# Mutating a helical minibinder against an RNase H domain

A binder at this site faces a problem of mixed chemistry: exposed aromatic and aliphatic side chains lie among amides, charged groups and loop backbone that can form hydrogen bonds with water. Covering the nonpolar surface is generally favorable, but burying a polar group without a new partner carries a cost.

The target was an RNase H type-1 domain-containing protein from the Patescibacteria group, possibly one domain of a longer protein, and the binder was an 81-residue helical minibinder. All structures and binding outcomes here were computationally predicted, not measured.

Target sequence: MKKIIIYTDGGSRNNPGIAGAGVFISDEKGNELKKAKKFLGIQTNNWAEYEALIIGLEKAKGLLGSEIGNTEVEVRMDSQLIVRQINGEYRVKEPSLFQQFVKVNNLKVNFPHIQFVHIPRAENKEADRLANEAMDAK

Starting binder: QETEEEALARSVSTFYENFQYFKRLFRRYKRIKRTGKVLSDEDAEIAKLFKKLNGEALLKEMESVYKKMKRKLRELRRRRQ

The two are predicted to dock like this:
């Protein structure tokens, strides 16, 4: 079974503040398959993290097309909170995040073989760089 | 280590809890809208929330997603029998 890795990172510079999203999709060997970035305007860190995740899943769906059913997908994030919320370990207590939370779950059902894992920030460098590039360009 | 089924079942259960919580918030919003009365700081926050989002549309989407998640869980359980 084919496997891809989706790295996502979102952040804001004053929480709330200027925010950006970064996405890096690779194969198992670390070869680039796709990258994306987006300036988000003024947002919180958590809002930005959710938006980066949404972008990552949308890009992966587009990238995989008909192969989505035969591809293992691992989403890597340096936000333990978001990972635990998506994995059902924590409730979403902030109603302002509900639309994004629901959108993630709607996208998630398209991926038969998907998991979400927390990684240290040092292991999320490409997604972090892309998020900062998006923020810097504004 | 947690099985794929156990992880999905937990996600379905927690999604349902979030869905029920949001329903309670929207019912309170509908009361506020109907009566025109904001009785607490919490009512004020609920009113602010629903100025920015369409609660009815979001509830329909949550119900649709919940049904999809339950279907996926049922399919996974069939394969393990």
């Amino acid at each position: 079974m084919k496997k891809i890795i989706i790295y996502t990172d979102g952040g804001s510079r004053n929480n709330p503040g200027i925010a950006g999203a970064g996405v890096f999709i690779s194969d198992e060997k670390g070869n680039e398959l796709k990258k994306a970035k987006k300036f988000l305007g003024i947002q919180t860190n958590n809002w930005a993290e959710y938006e980066a995740l949404i972008i990552g899943l949308e890009k992966a769906k587009g990238l995989l097309g008909s192969e989505i059913g035969n591809t293992e997908v691992e989403v890597r994030m340096d936000s333990q909170l978001i990972v635990r919320q998506i994995n059902g370990e924590y409730r979403v207590k902030e109603p302002s995040l509900f639309q994004q939370f629901v959108k993630v779950n709607n996208l998630k059902v398209n991926f038969p073989h998907i998991q979400f894992v927390h990684i240290p920030r040092a292991e999320n460098k490409e997604a972090d760089r892309l998020a900062n590039e998006a923020m810097d360009a504004k | 280590q947690e099985t794929e089924e156990e992880a999905l079942a937990r996600s379905v259960s927690t999604f349902y809890e979030n869905f029920q919580y949001f329903k309670r918030l929207f019912r309170r919003y509908k009361r506020i809208k109907r009566t025109g009365k904001v009785l607490s700081d919490e009512d004020a926050e609920i009113a602010k929330l629903f100025k920015k989002l369409n609660g009815e549309a979001l509830l329909k989407e949550m119900e649709s997603v919940y049904k999809k998640m339950k279907r996926k869980l049922r399919e996974l359980r069939r394969r393990r029998q």

The binder's first helix ran along the target loop around Gly88 and on to target Phe98 and Phe101. Its third helix lay against the target from Gln99 to Phe111. Each round mutated the running best, initially this design, and was compared with it.

## Round 1: Phe22→Leu, Leu58→Lys, Met62→Leu

Binder Phe22, in the first helix, rested on target Phe98. In the third helix, Leu58 touched target Gln99 and Val102, and Met62 also met Val102. With all three replaced, predicted binding was far weaker.

No reliable bound arrangement emerged, so the new contacts could not be read. Losing an aromatic ring while putting a charge beside a nonpolar patch was a plausible cause.

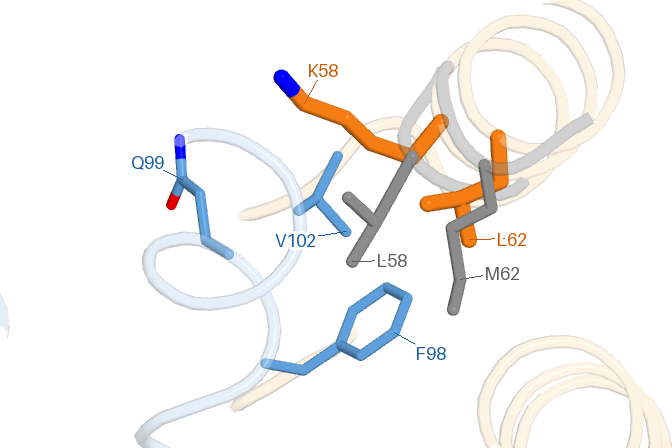
Leu58→Lys and Met62→Leu near target Phe98, Gln99 and Val102, with old side chains in gray, new ones in orange and target residues in blue. In every panel, a dashed line is a polar contact in that particular model; the text follows the consensus of the predictions, so the two can differ.

## Round 2: Arg10→Leu, Phe22→Leu, Leu53→Thr

Arg10, in the binder's first helix, hydrogen-bonded to the backbone of target Asn87, lay against Gly88 and formed a salt bridge with Glu89. Binder Phe22 touched target Phe98, and the binder's loop residue Leu53 touched Gln99. Predicted affinity decreased.

Leu22 and Thr53 kept their partners, but Leu10 retained only Gly88, and binder Ser11 also lost its bond to Asn87. The missing polar interactions probably contributed, although smaller side chains at the other positions may have mattered too.

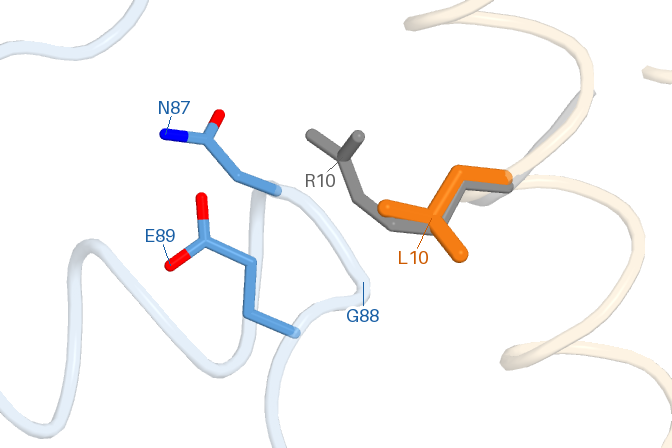
Arg10→Leu beside target Asn87, Gly88 and Glu89.

## Round 3: Glu17→Arg, Glu61→Thr

Glu17, in the binder's first helix, grazed target Arg91, while Glu61, in the third, lay against target Val102. The variant ranked lower.

Both replacements kept those contacts, but binder Thr14 lost touch with Arg91. Exchanging an acid for a positive charge near that arginine may have been unfavorable; the contacts offered little further explanation.

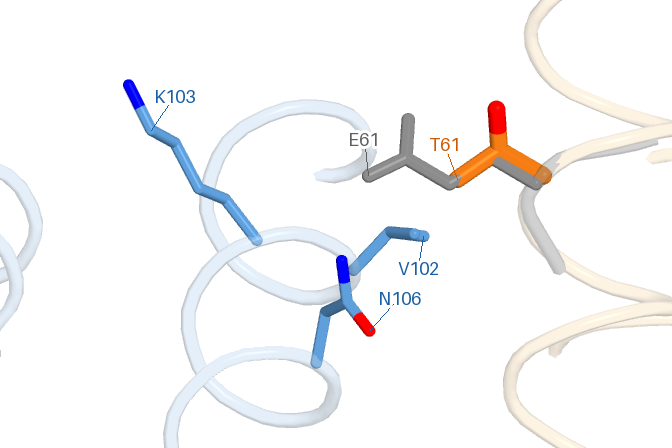
Glu61→Thr near target Val102, Lys103 and Asn106.

## Round 4: Glu5→Ala, Ser11→Gln, Ser13→Arg

Of these first-helix binder residues, only Ser11 engaged the target consistently, through a hydrogen bond to the Asn87 backbone. Predicted affinity increased, and this design became the running best.

Gln11 gave up that bond, settled against Asn87 and hydrogen-bonded to target Lys108. Ala5 and Arg13 made no lasting contact. The longer reach of a neutral amide was the likeliest explanation, although Gln11 was not tested alone.

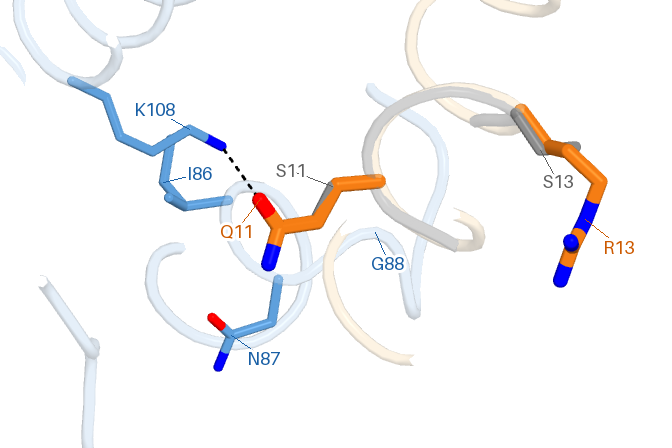
Ser11→Gln and Ser13→Arg with target Ile86, Asn87, Gly88 and Lys108.

## Round 5: Gln11→Leu, Lys72→Leu

Binder Gln11 linked target Asn87 and Lys108, and Lys72, in the third helix, hydrogen-bonded to the backbone of target Phe111. The pair was predicted to destabilize the complex severely.

Leu11 still touched Asn87 and Leu72 met target Val109, but leucine's side chain cannot hydrogen-bond. Losing both polar links probably outweighed a new bond between binder Glu61 and target Asn106.

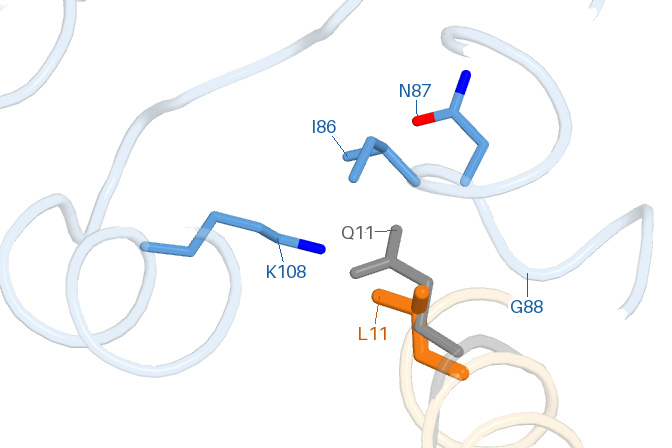
Gln11→Leu near target Ile86, Asn87, Gly88 and Lys108.

## Round 6: Phe22→Leu, Leu58→Tyr, Lys72→His

In the running best, binder Phe22 and Leu58 both touched target Phe98, with Leu58 also covering Gln99 and Val102. Binder Lys72 bonded to the Phe111 backbone. Predicted binding was much weaker.

Leu22 stayed on Phe98, and Tyr58 kept leucine's partners while adding hydrogen bonds to the backbone of Phe98 and Gln99. However, His72 merely rested on target Pro112, and binder Leu25 and Leu53 lost target Pro95 and Gln99, respectively. The bulky tyrosine may have displaced its neighbors, compounding the lost Phe111 bond.

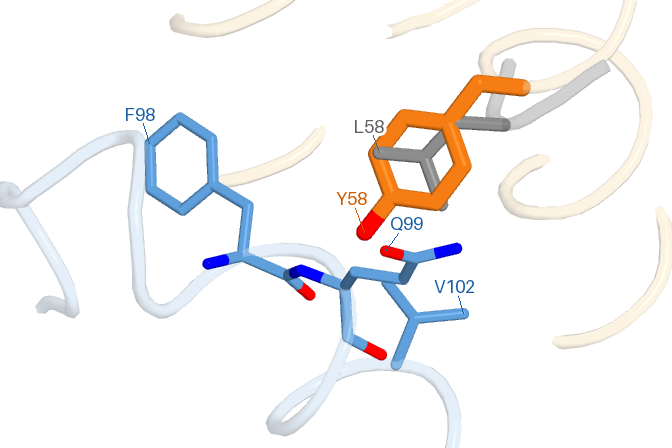
Leu58→Tyr against target Phe98, Gln99 and Val102.

## Round 7: Leu58→Ile, Val65→Ala

Along the binder's third helix, Leu58 covered target Phe98, Gln99 and Val102, and Val65 sat against Asn105 and Asn106. Predicted affinity fell.

Ile58 reached only Gln99, and Ala65 scarcely met either asparagine. Binder Glu61 gained a backbone hydrogen bond with Asn106 but left Val102. Earlier branching at one position and less volume at the other apparently loosened the fit.

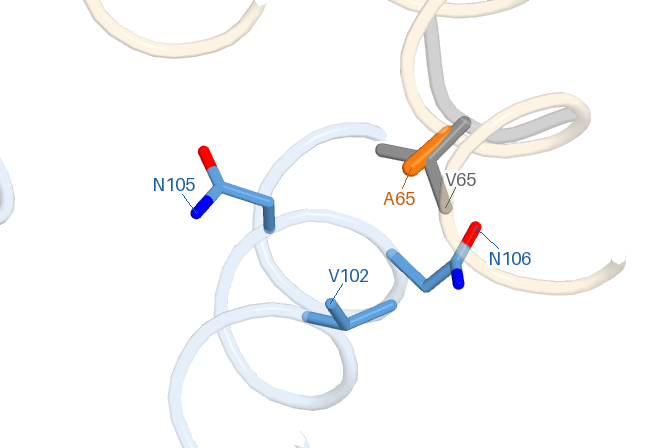
Val65→Ala near target Val102, Asn105 and Asn106.

## Round 8: Gln11→Arg, Leu58→Phe

Binder Gln11 touched target Asn87 and bonded to Lys108, while binder Leu58 lay on Phe98, Gln99 and Val102. This combination ranked far lower.

Arg11 stayed on Asn87 but replaced the hydrogen bond with a positive charge close to Lys108, suggesting repulsion. Phe58 kept leucine's partners, although a poorer fit of its ring could not be excluded.

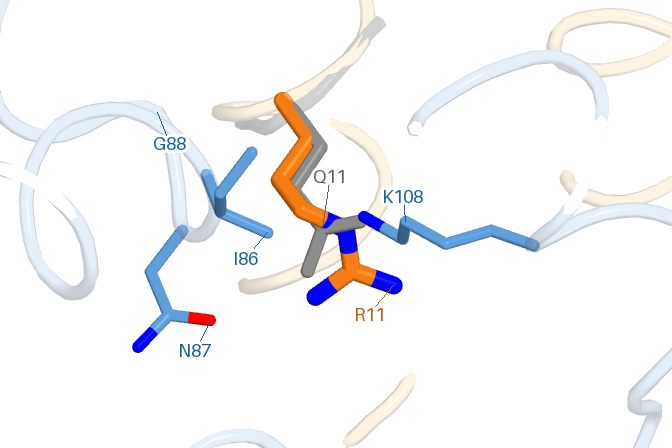
Gln11→Arg beside target Ile86, Asn87, Gly88 and Lys108.

## Round 9: Glu4→Gln, Arg10→Glu

Near the binder's N-terminus, Glu4 brushed target Pro112 and His113, and Arg10 engaged Asn87, Gly88 and Glu89. The mutations were predicted to destabilize the complex.

Gln4 had no persistent partner and Glu10 kept only Gly88, though binder Phe15 gained target Val102. As with leucine in round 2, the backbone bond and salt bridge disappeared, suggesting that this acidic loop suited arginine.

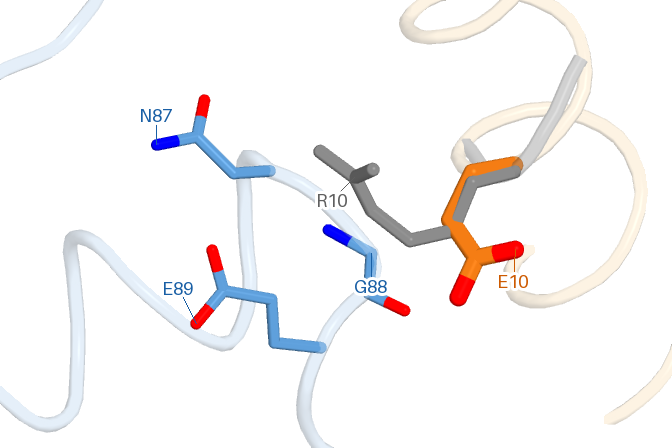
Arg10→Glu near target Asn87, Gly88 and Glu89.

## Round 10: Ile32→Val, Met62→Phe

Ile32, in the binder's first helix, had no regular target contact, whereas Met62, in the third, touched target Val102. Predicted binding was stronger, and the variant became the running best.

Val32 remained off the interface, while Phe62 spanned target Phe98 and Val102. Binder Phe15 also gained Val102, and binder Asn18 settled against target Val92. The ring probably filled out the nonpolar cluster, though a contribution from Val32 remained possible.

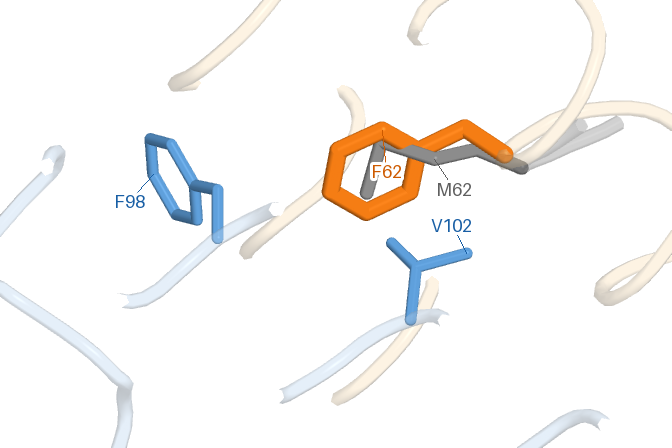
Met62→Phe against target Phe98 and Val102.

## Round 11: Glu4→Ala, Tyr21→Glu

Binder Glu4 now had no stable partner, and Tyr21, in the first helix, lay on target Lys93 and Phe98. Predicted affinity was essentially unchanged, so the running best stayed.

Ala4 was likewise unengaged. Glu21 kept Phe98 but lost Lys93, while binder Asn18 gained Phe98, perhaps compensating for the missing ring.

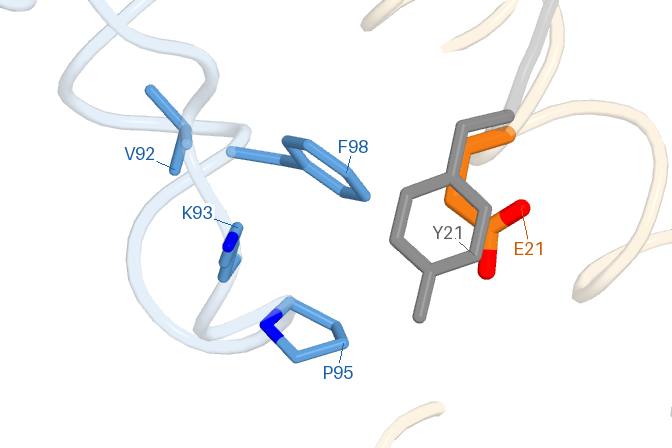
Tyr21→Glu near target Val92, Lys93, Pro95 and Phe98.

## Round 12: Glu61→Asp, Val65→Thr

Binder Glu61 now only skimmed target Val102, while binder Val65 touched Val102, Asn105 and Asn106. The variant ranked about level and was not adopted.

Asp61 remained marginal. Thr65, similar in shape to valine, kept both asparagines and hydrogen-bonded to Asn106 but lost Val102. The polar gain and nonpolar loss may have canceled.

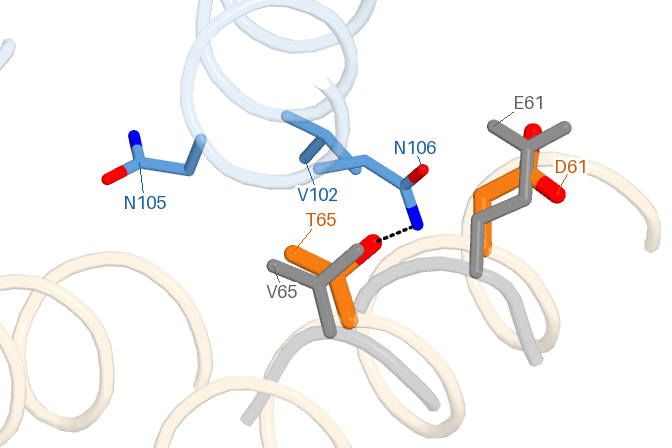
Val65→Thr and Glu61→Asp with target Val102, Asn105 and Asn106.

## Round 13: Glu56→Asp, Val65→Thr

Glu56, early in the binder's third helix, lacked a consistent partner; Val65 met target Val102 and the two asparagines. Predicted binding held steady, and neither mutation was kept.

Asp56 stayed clear of the target, and Thr65 again bonded to Asn106. A new backbone hydrogen bond between binder Leu53 and target Gln99 brought no evident benefit.

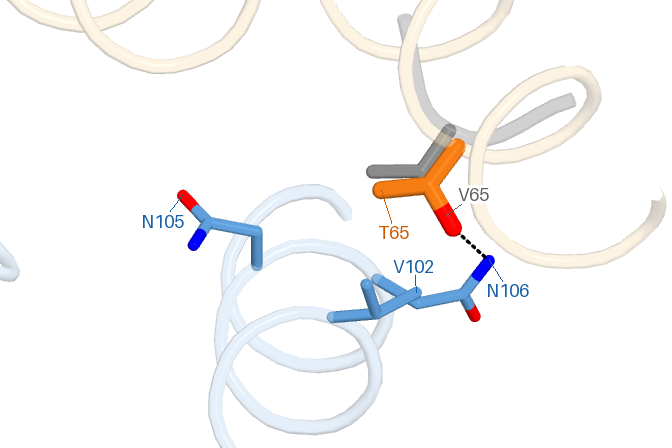
Val65→Thr near target Val102, Asn105 and Asn106.

## Round 14: Ala7→Ser, Asn54→Asp, Val65→Thr

In the binder, first-helix Ala7 grazed target Asn87, loop residue Asn54 had no lasting contact, and Val65 touched Val102, Asn105 and Asn106. Predicted stability barely moved, leaving the running best in place.

Neither Ser7 nor Asp54 engaged the target, and Thr65 repeated its bond to Asn106. That bond may simply have replaced one with water.

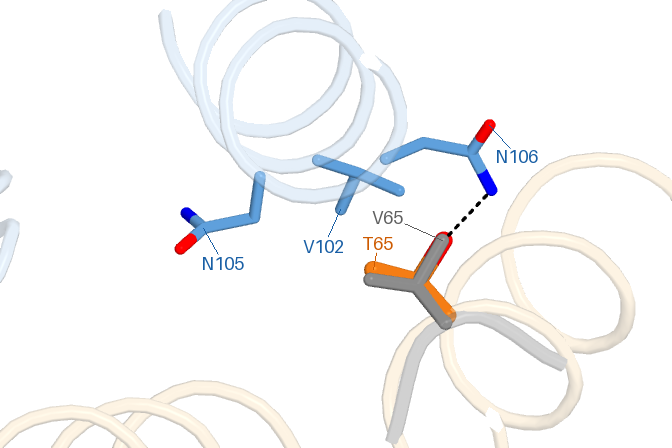
Val65→Thr beside target Val102, Asn105 and Asn106.

## Round 15: Glu4→Ala, Val65→Thr

Binder Glu4 was unengaged, and Val65 rested on target Val102, Asn105 and Asn106. The ranking was again similar, and the pair was set aside.

Ala4 found no partner, and Thr65 made the same exchange as before. Across these backgrounds, threonine and valine appeared interchangeable.

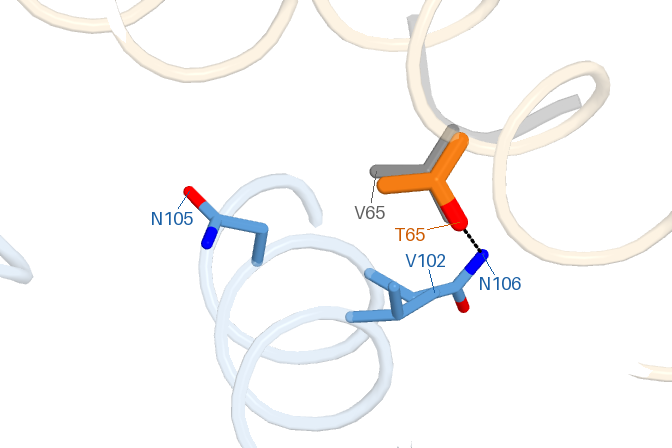
Val65→Thr with target Val102, Asn105 and Asn106.

## Round 16: Leu8→Tyr, Glu45→Asp

Neither Leu8, in the binder's first helix, nor Glu45, in its second, touched the target consistently. Predicted affinity stayed about the same, and the running best was retained.

Tyr8 just reached target Val109, probably too lightly to matter, and Asp45 remained off the interface.

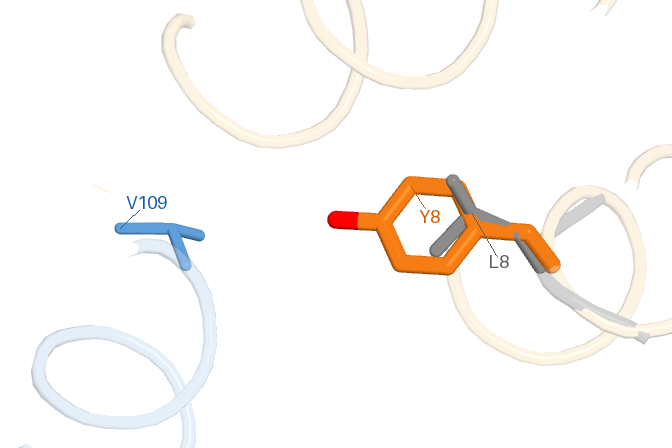
Leu8→Tyr near target Val109.

## The overall best design

The round 10 design was the overall best, carrying Glu5→Ala, Ser11→Gln, Ser13→Arg, Ile32→Val and Met62→Phe. It ranked above the start, and its interface was predicted with confidence.

Final binder: QETEAEALARQVRTFYENFQYFKRLFRRYKRVKRTGKVLSDEDAEIAKLFKKLNGEALLKEFESVYKKMKRKLRELRRRRQ

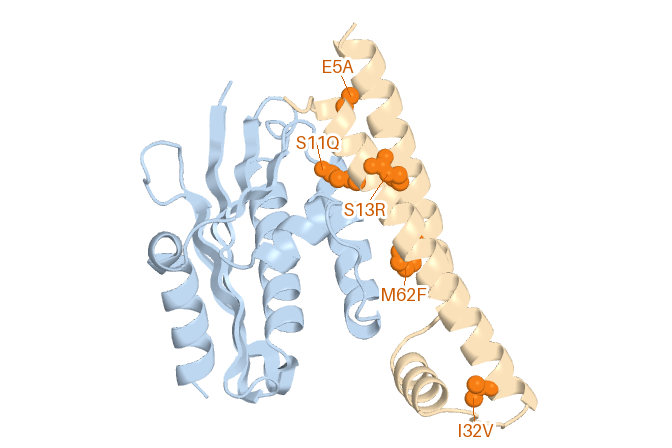
The final complex, with the target in pale blue, the binder in pale orange and side chains that differ from the start as orange spheres.

## What this target wants from a binder

The predictions favored a close-fitting nonpolar center. Binder Phe15, Phe22, Leu58 and Phe62 covered target Phe98, Phe101 and Val102, with Leu25 and Leu49 on Pro95. Phenylalanine appeared to suit position 62, whereas every variant replacing Phe22 or Leu58 ranked lower, always alongside other mutations. Position 65 accepted valine or threonine, while the alanine variant fared worse.

Around that center, the predictions favored matched polar partners: binder Arg10 for target Glu89 and the Asn87 backbone, neutral Gln11 for Lys108, and long, basic Lys72 for the Phe111 backbone. Binder Thr14, Asn18 and Lys68 also hydrogen-bonded to the target but were never varied.

The computed outcomes argued against swapping those polar links for leucine, placing like charges near target Glu89 or Lys108, and altering the size or branching of binder Leu58. Extra hydrogen bonds or glancing peripheral contacts did not by themselves ensure higher predicted affinity.